The target was a DUF91 domain-containing protein from Archaea, possibly a single domain of it.

Target sequence: MIKAKLIKHDRYVKELVSLIRPNYDSISTHIFLSNNKRVIGEIDIVAEKNGKIDVFEVKCSYRIYKARQQLRKIKKYLDKPINNFFFYCGSANLLHLINI

Starting antibody Fv, with heavy and light chains each numbered sequentially: VH: EVKLLESGGGLVQPGGSLKLSCAASGFTFKNYAMNWVRQAPGKGLEWIGEINIDGSKTNYTPSLKDKFIISRDNAKNTLYLQMIKVRSEDTALYYCVRELSPFIPFDSWGQGTLVTVSA VL: QAVVTQESALTTSPGETVTLTCRSSTGAVTTFNFANWVQEKPDHLFTGLIGGTSYRLPGVPARFSGSLIGDKAALTITGAQTEDEAIYFCALIYNRLLVFGGGTKLTVL

Here is the predicted structure of the unmutated complex.
């Protein structure tokens, strides 16, 4: 049962959306990645500004290597060009621009 | 190599108008948001505003919103700044600046064009 | 109404480490102010160095690094060189509003 971690993760996603919203034209959360008919992953946040898409991976703790792996997967399977890749560590309130 | 060349500066009387140009080369201009920044004599830098890749949206420093119009012509690789009813405090060097990403707005700079407003 | 404050002048020597700071009047600088650092050399030659607090732009020497130190954004030059003598501006982002600091004149003697 994934109750406490999932609730905390969703809280950090909402927190990040609130913090970045003034800087973006539109924001979507919980975007599914799929190939053909199968879901292969989930994007925490997709944000658009100036016609360009940024992607945000949210973790509760500072797991930058796991976040980088997830972002590489998003880069591989999302059928849209991605401008920037970000990692947010909720417990530290730190946002990193990641080079993928 | 990214190159930005501003032009159209010069002497203008208070209440007049002026349109500055910035010729871009060395990159795919239509793929980049752009900014204007100015520096008054002996003063620091002031961000004027930005324009998105297709020119459909602009954003300005609130106090400057009705003084300037930013536009672009992607077919001509040119960014523009229209100055409206200029005042003496608008005397400055005006810089064309390329935005690398939404949070890195000042990656490549032109050399500036001087606007002098005097009676 | 945010005011961004930098040291007016700093002096260092070749080979030394120097840190320039960037303070916000609204409170602590965080990664959500996306601090940017720009170098001005004579005559009005501007070059971007750091964006997004710590992201070093392509072509910028590795001796330049950006960080948060306490409540401020910081630009650190590790092993300063004579050609680093310049004016350094920081900029902070506040909900799409970009505000520059007054600039720091760095002298390398």
């Amino acid at each position: 049962m994934i109750k406490a971690k999932l609730i905390k993760h969703d809280r950090y996603v909402k927190e990040l959306v609130s913090l970045i919203r003034p800087n973006y034209d539109s924001i979507s959360t919980h975007i599914f990645l799929s190939n053909n008919k199968r879901v292969i992953g989930e994007i925490d946040i997709v944000a658009e500004k100036n016609g360009k898409i940024d992607v945000f991976e949210v973790k509760c703790s500072y797991r930058i290597y796991k976040a980088r792996q997830q972002l590489r997967k998003i880069k591989k399977y999302l059928d849209k060009p991605i401008n920037n890749f970000f990692f947010y560590c909720g417990s530290a309130n730190l946002l990193h621009l990641i080079n993928i | 190599e990214v190159k930005l060349l501003e032009s159209g500066g010069g002497l203008v009387q208070p209440g007049g108008s002026l349109k500055l140009s910035c010729a871009a080369s060395g990159f795919t201009f239509k793929n980049y948001a752009m900014n204007w920044v100015r520096q008054a004599p002996g003063k620091g830098l002031e961000w004027i505003g930005e324009i998105n890749i297709d020119g459909s949206k602009t954003n300005y420093t609130p106090s400057l919103k009705d003084k300037f119009i930013i536009s672009r012509d992607n077919a001509k690789n040119t960014l523009y700044l229209q100055m409206i009813k200029v005042r003496s405090e608008d005397t400055a060097l005006y810089y064309c600046v390329r935005e690398l990403s939404p949070f890195i707005p000042f990656d490549s700079w032109g050399q500036g064009t001087l606007v002098t407003v005097s009676a | 109404q945010a005011v961004v404050t930098q040291e007016s002048a700093l002096t260092t020597s070749p080979g030394e480490t120097v840190t320039l700071t960037c303070r916000s009047s609204t409170g602590a600088v965080t990664t959500f102010n996306f601090a940017n650092w720009v170098q001005e050399k004579p005559d009005h030659l501007f070059t971007g160095l750091i964006g997004g607090t710590s992201y070093r732009l392509p072509g910028v020497p590795a001796r330049f690094s950006g960080s948060l130190i306490g409540d401020k954004a910081a630009l650190t030059i590790t092993g300063a060189q004579t050609e680093d003598e310049a004016i350094y501006f920081c900029a902070l982002i506040y909900n799409r509003l970009l505000v520059f600091g007054g600039g720091t004149k760095l002298t390398v003697l």

All structures and binding effects here were predicted by computation, and none was measured.

The first variant combined heavy I53N and light Y55R. In the starting design, which served as the template, heavy I53 rested against target N50 and light Y55 against target L97. The variant ranked worse and could not be placed reliably on the target. Both mutations traded nonpolar surface for polar groups, which may have weakened packing, but their effects could not be separated.

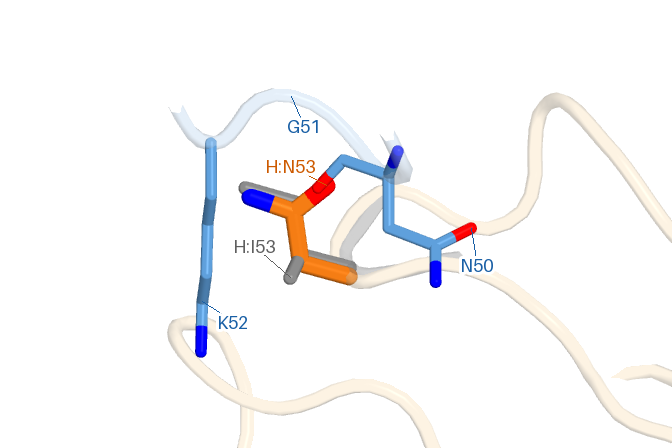
Heavy I53N overlaid on the template's pose, with the old side chain gray, the new one orange, and target N50, G51 and K52 blue. Each close-up shows one of several predicted models, with close polar atoms joined by dashes; the text goes by what most predictions agree on, which may be fewer bonds.

Next came heavy N31T with heavy I104V. Heavy N31 hydrogen-bonded through its backbone to target K52, while heavy I104 only grazed target L97. The result was a large predicted loss, with no dependable binding geometry. The old contacts did not explain this, since threonine could offer the same backbone bond and valine was just one carbon smaller than isoleucine.

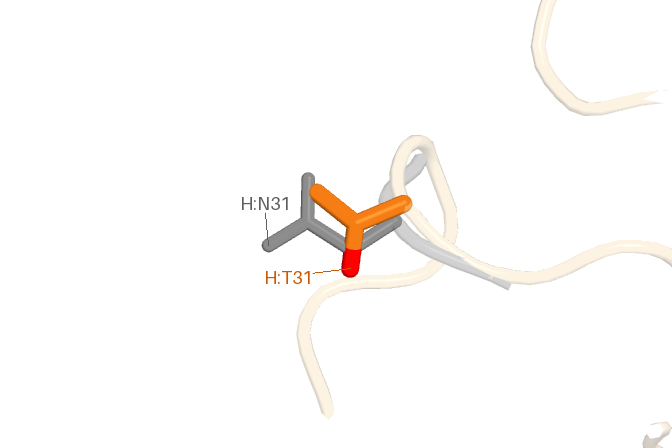
Heavy N31T overlaid on the template's pose, with no target residue near enough to draw.

Heavy Y32L and heavy F103L replaced two aromatic residues with leucine. Heavy Y32 had brushed target K52, and heavy F103 had lain against target N23, Y24 and F86. This pair ranked far worse, and its position on the target was uncertain. The old contacts alone could not show which mutation was responsible.

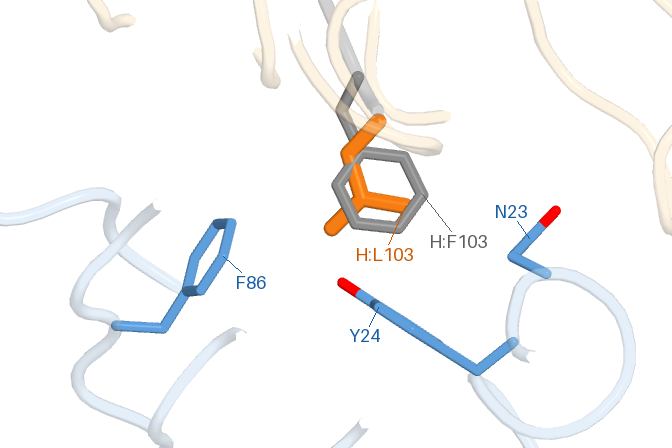
Heavy F103L beside target N23, Y24 and F86.

Another variant paired heavy Y32R with light F32M. Whereas heavy Y32 scarcely reached target K52, light F32 sat in a hydrophobic patch formed by target L16, L19 and I20 on a helix and Y88 and L95 on strands. A large predicted loss followed, without a trustworthy model of the complex. Flexible methionine may have filled the patch less well than a rigid ring, although the arginine could also have contributed.

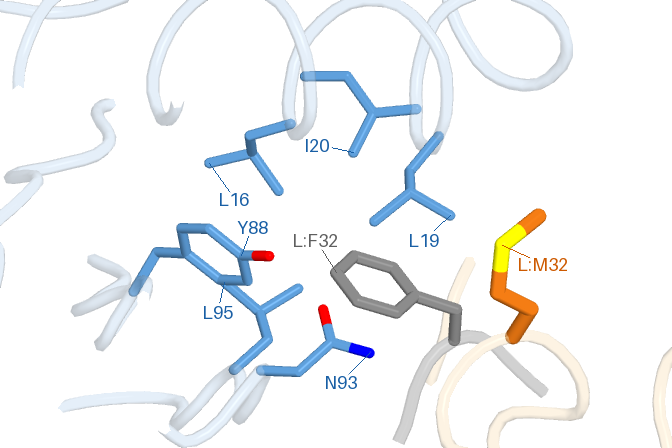
Light F32M among target L16, L19, I20, Y88, N93 and L95.

Heavy F103L was then made alone, changing the ring that met target N23, Y24 and F86. It ranked far better and became the template. The leucine kept target N23 and Y24 and exchanged F86 for K49. Heavy E50 gained a hydrogen bond to target N50, and heavy P102 gained packing against target K52 and D54. A smaller hydrophobic side chain probably let CDR-H3 settle closer. By comparison, the earlier loss with this mutation pointed to heavy Y32L, alone or in combination.

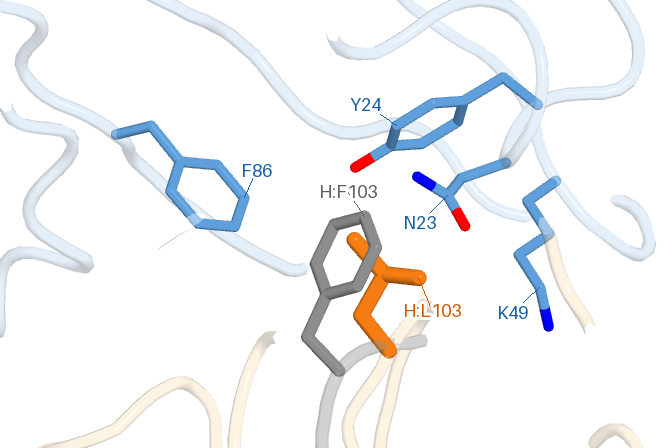
Heavy F103L with target N23, Y24, K49 and F86.

On this template, light G52R and light Y55F altered CDR-L2. Light G52 had made marginal contact with target L97, and light Y55 had leaned on target L97 and N99. The variant ranked far worse and yielded no reliable pose. Arginine may have been too long and too charged for a site beside target L97, though removal of the tyrosine hydroxyl was not tested separately.

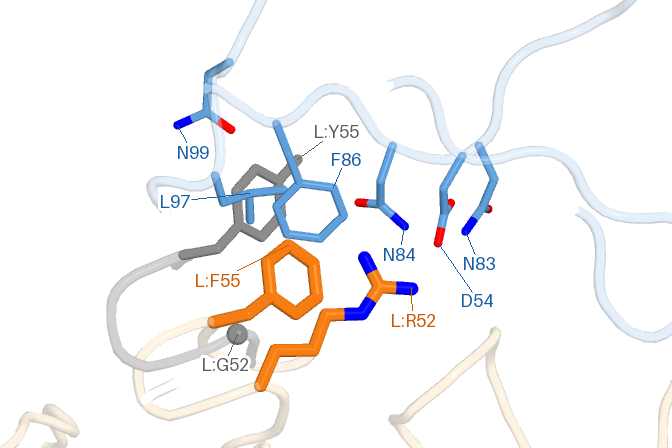
Light G52R and Y55F near target D54, N83, N84, F86, L97 and N99.

Four mutations came together next: heavy K57V and light F32M, Y55H and R96L. Heavy K57 and light R96 both formed salt bridges with target D25. Light R96 also hydrogen-bonded to target N23 and N50 and lay against the like-charged target K49. Light F32 occupied the hydrophobic patch, and light Y55 touched target L97 and N99. The predicted loss was large, and the new contacts could not be established. Removing both salt bridges while changing two aromatic contacts plausibly cost too much at once.

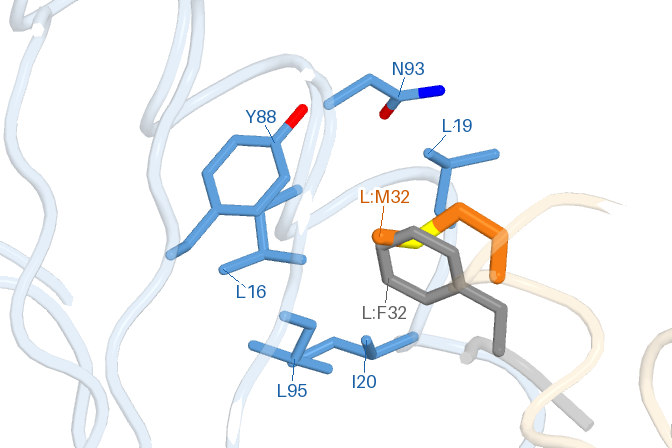
Light F32M surrounded by target L16, L19, I20, Y88, N93 and L95.

Heavy L100G and S101G put adjacent glycines into CDR-H3. Heavy L100 had only skimmed target K52 and N83, while heavy S101 hydrogen-bonded to target N84. This variant ranked far worse. Heavy G100 made a backbone hydrogen bond to target N83, and heavy Y32 and P102 gained packing on target K52 and Y24, respectively. Heavy G101, however, lost the bond to target N84 and merely brushed N83. That loss, or the cost of ordering two consecutive glycines, may have outweighed the added contacts.

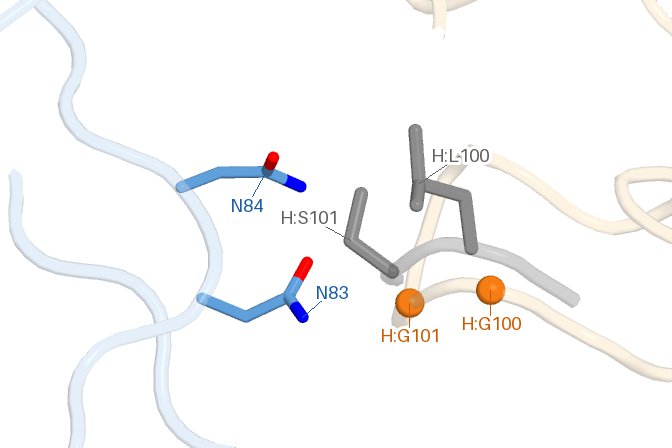
Heavy L100G and S101G next to target N83 and N84.

The following variant carried heavy Y32F, P102S and L103P with light R96L. Heavy Y32 lightly touched target K52. Heavy P102 nestled against target K49, K52, D54 and N83, with a backbone bond to N84, and heavy L103 met target N23, Y24 and K49. Light R96 supplied its polar network around target D25. Together the mutations brought a large predicted loss and left the binding mode unresolved. Moving a proline along CDR-H3 could have reshaped the loop, and light L96 had no charge with which to form a salt bridge.

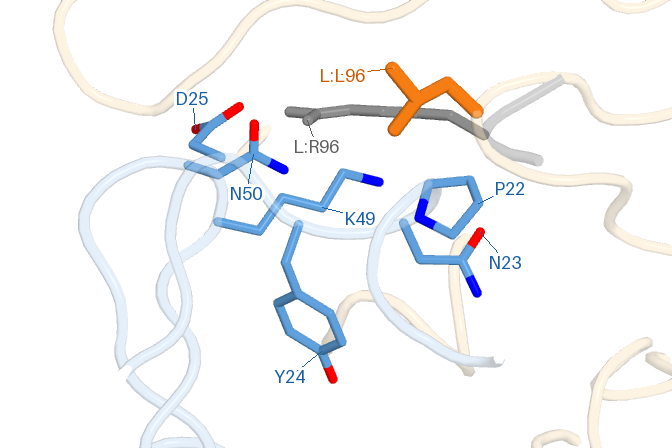
Light R96L with target P22, N23, Y24, D25, K49 and N50.

Light G52P, made alone, changed the glycine that just reached target L97. It ranked worse. The proline did pack against target L97, but heavy I104 lost its contact there, light F34 lost target F86, and heavy K57 lost its salt bridge to target D25. In this setting, fitting the rigid ring seemed to disturb more than it added.

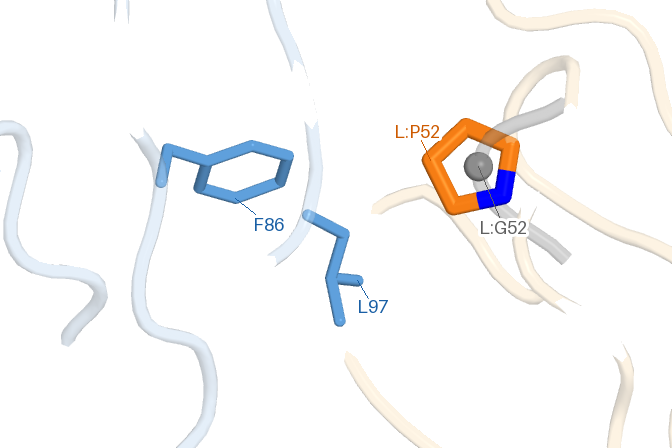
Light G52P beside target F86 and L97.

Heavy N31K was tried together with light F32Y, G52V and R96P. In the template, heavy N31 made its backbone bond to target K52, light F32 filled the hydrophobic patch, light G52 skimmed target L97, and light R96 bonded to target N23, D25 and N50. The variant ranked far worse, with no credible placement on the target. Proline could not keep the arginine's salt bridge, and a tyrosine hydroxyl may have been costly to bury in the patch, but no single cause was isolated.

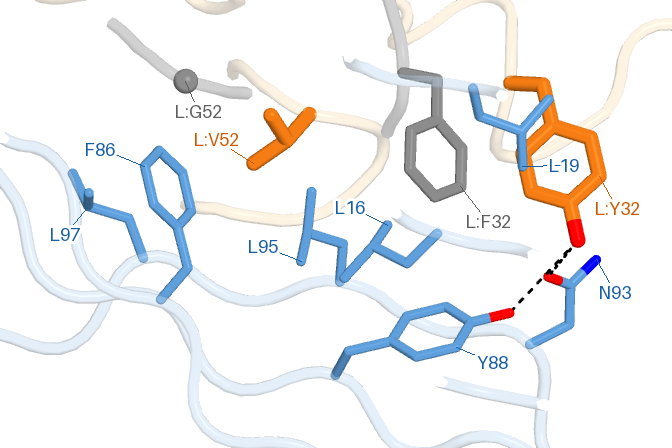
Light F32Y and G52V with target L16, L19, F86, Y88, N93, L95 and L97.

Heavy A33G was then combined with light G52P. Heavy A33 had rested on target N50, and light G52 had grazed target L97. The pair gave a predicted gain, and both mutations entered the template. The proline now lay against target N84, while heavy G33 hardly touched target N50. Heavy I53 moved from target G51 to N50, adding a backbone hydrogen bond, and heavy Y32 packed against target K52, although heavy E50 and N52 lost contacts with target N50. Removing the methyl group may have allowed a fit that accommodated the proline. Whether heavy A33G would have helped alone was untested.

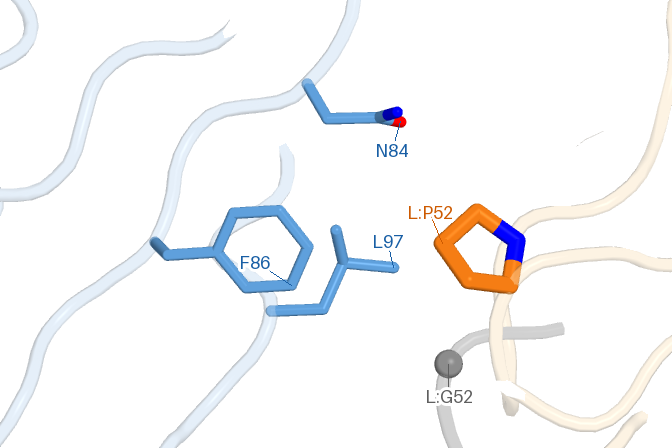
Light G52P near target N84, F86 and L97.

Light F32S, on its own, changed the residue lying among target L16, L19, I20, Y88 and L95. It produced a large predicted loss. The serine retained only a faint contact with target L19, and the pose shifted. Heavy Y32, I53 and E99 lost interactions with target K52, N50 and K49, respectively, while other heavy-chain contacts formed. A small polar side chain could not cover the patch, which suggested that the phenyl ring had anchored the whole Fv.

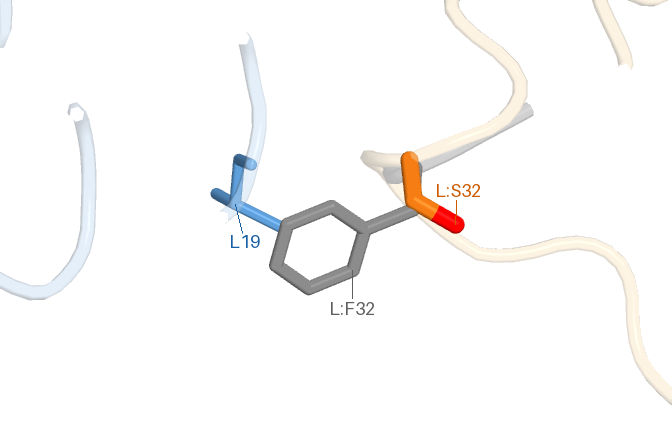
Light F32S beside target L19, with the old binder overlaid on the new pose.

Heavy N31D placed an acid at the position whose backbone bonded to target K52. The ranking was essentially unchanged, and the template was kept. The same hydrogen bond persisted and no salt bridge appeared, so the added charge probably had little to engage.

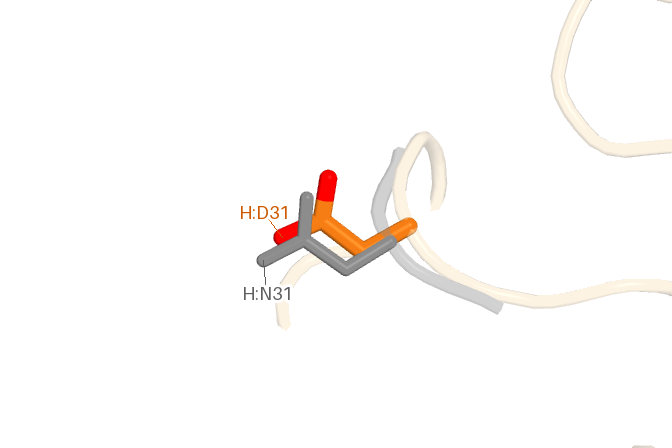
Heavy N31D, with no target residue close enough to be shown.

Heavy N31D returned alongside heavy L100G and light T31S and L98W. Heavy N31 had its backbone bond to target K52, which heavy L100 only brushed. Light T31 lay against target L95 and hydrogen-bonded to its backbone, while light L98 had no consistent target contact. This variant ranked better, and all four mutations were carried forward. The mutated positions kept the same contacts, with light W98 still lacking any. Elsewhere, light P52 gained packing against target F86 and L97 and light Y55 against L97, while heavy L103 lost target N23. The gain may therefore have come indirectly, through a closer fit of CDR-L2, and no one mutation could be credited. The presence of heavy L100G also suggested that the earlier double-glycine loss involved heavy S101G.

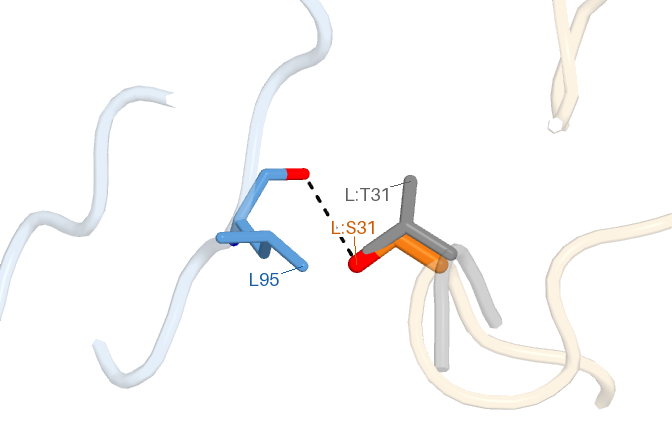
Light T31S next to target L95.

This variant was the best overall, ranking far better than the starting design, with a confidently predicted interface. It carried heavy N31D, A33G, L100G and F103L and light T31S, G52P and L98W.

Final design: VH: EVKLLESGGGLVQPGGSLKLSCAASGFTFKDYGMNWVRQAPGKGLEWIGEINIDGSKTNYTPSLKDKFIISRDNAKNTLYLQMIKVRSEDTALYYCVREGSPLIPFDSWGQGTLVTVSA VL: QAVVTQESALTTSPGETVTLTCRSSTGAVTSFNFANWVQEKPDHLFTGLIGPTSYRLPGVPARFSGSLIGDKAALTITGAQTEDEAIYFCALIYNRLWVFGGGTKLTVL

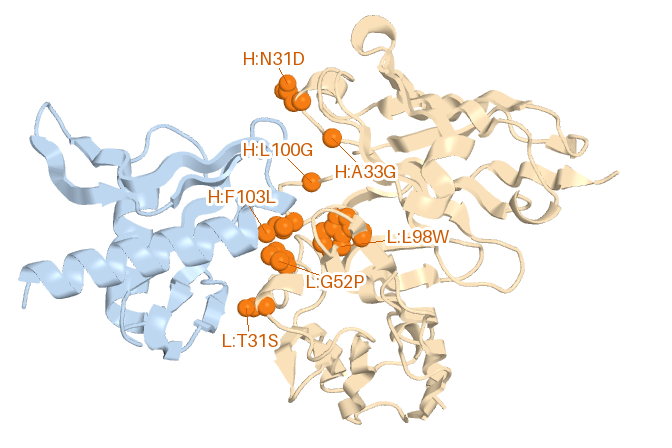
The whole final complex, with the target pale blue, the binder pale orange, and side chains that differ from the start as orange spheres.

For this target, the predictions favored a hydrophobic anchor beside a polar network. The clearest need was phenylalanine at light 32, against target L16, L19, I20, Y88 and L95. Light F34, P52 and Y55 extended the packing across target F86, L95 and L97, and serine or threonine at light 31 bonded to the backbone of target L95. On the polar side, heavy E50 and E99 paired with target K49 and light R96 with target D25, though none was tested alone. In CDR-H3, leucine was preferred to phenylalanine at heavy 103, with heavy S101 and P102 retained beside target N83 and N84. Light P52 was favored with glycine at heavy 33, but not with alanine.

The predictions argued against a small polar residue at light 32 and against glycines at both heavy 100 and 101. Every variant that replaced heavy Y32, light Y55 or light R96 also ranked lower, though always with other mutations present.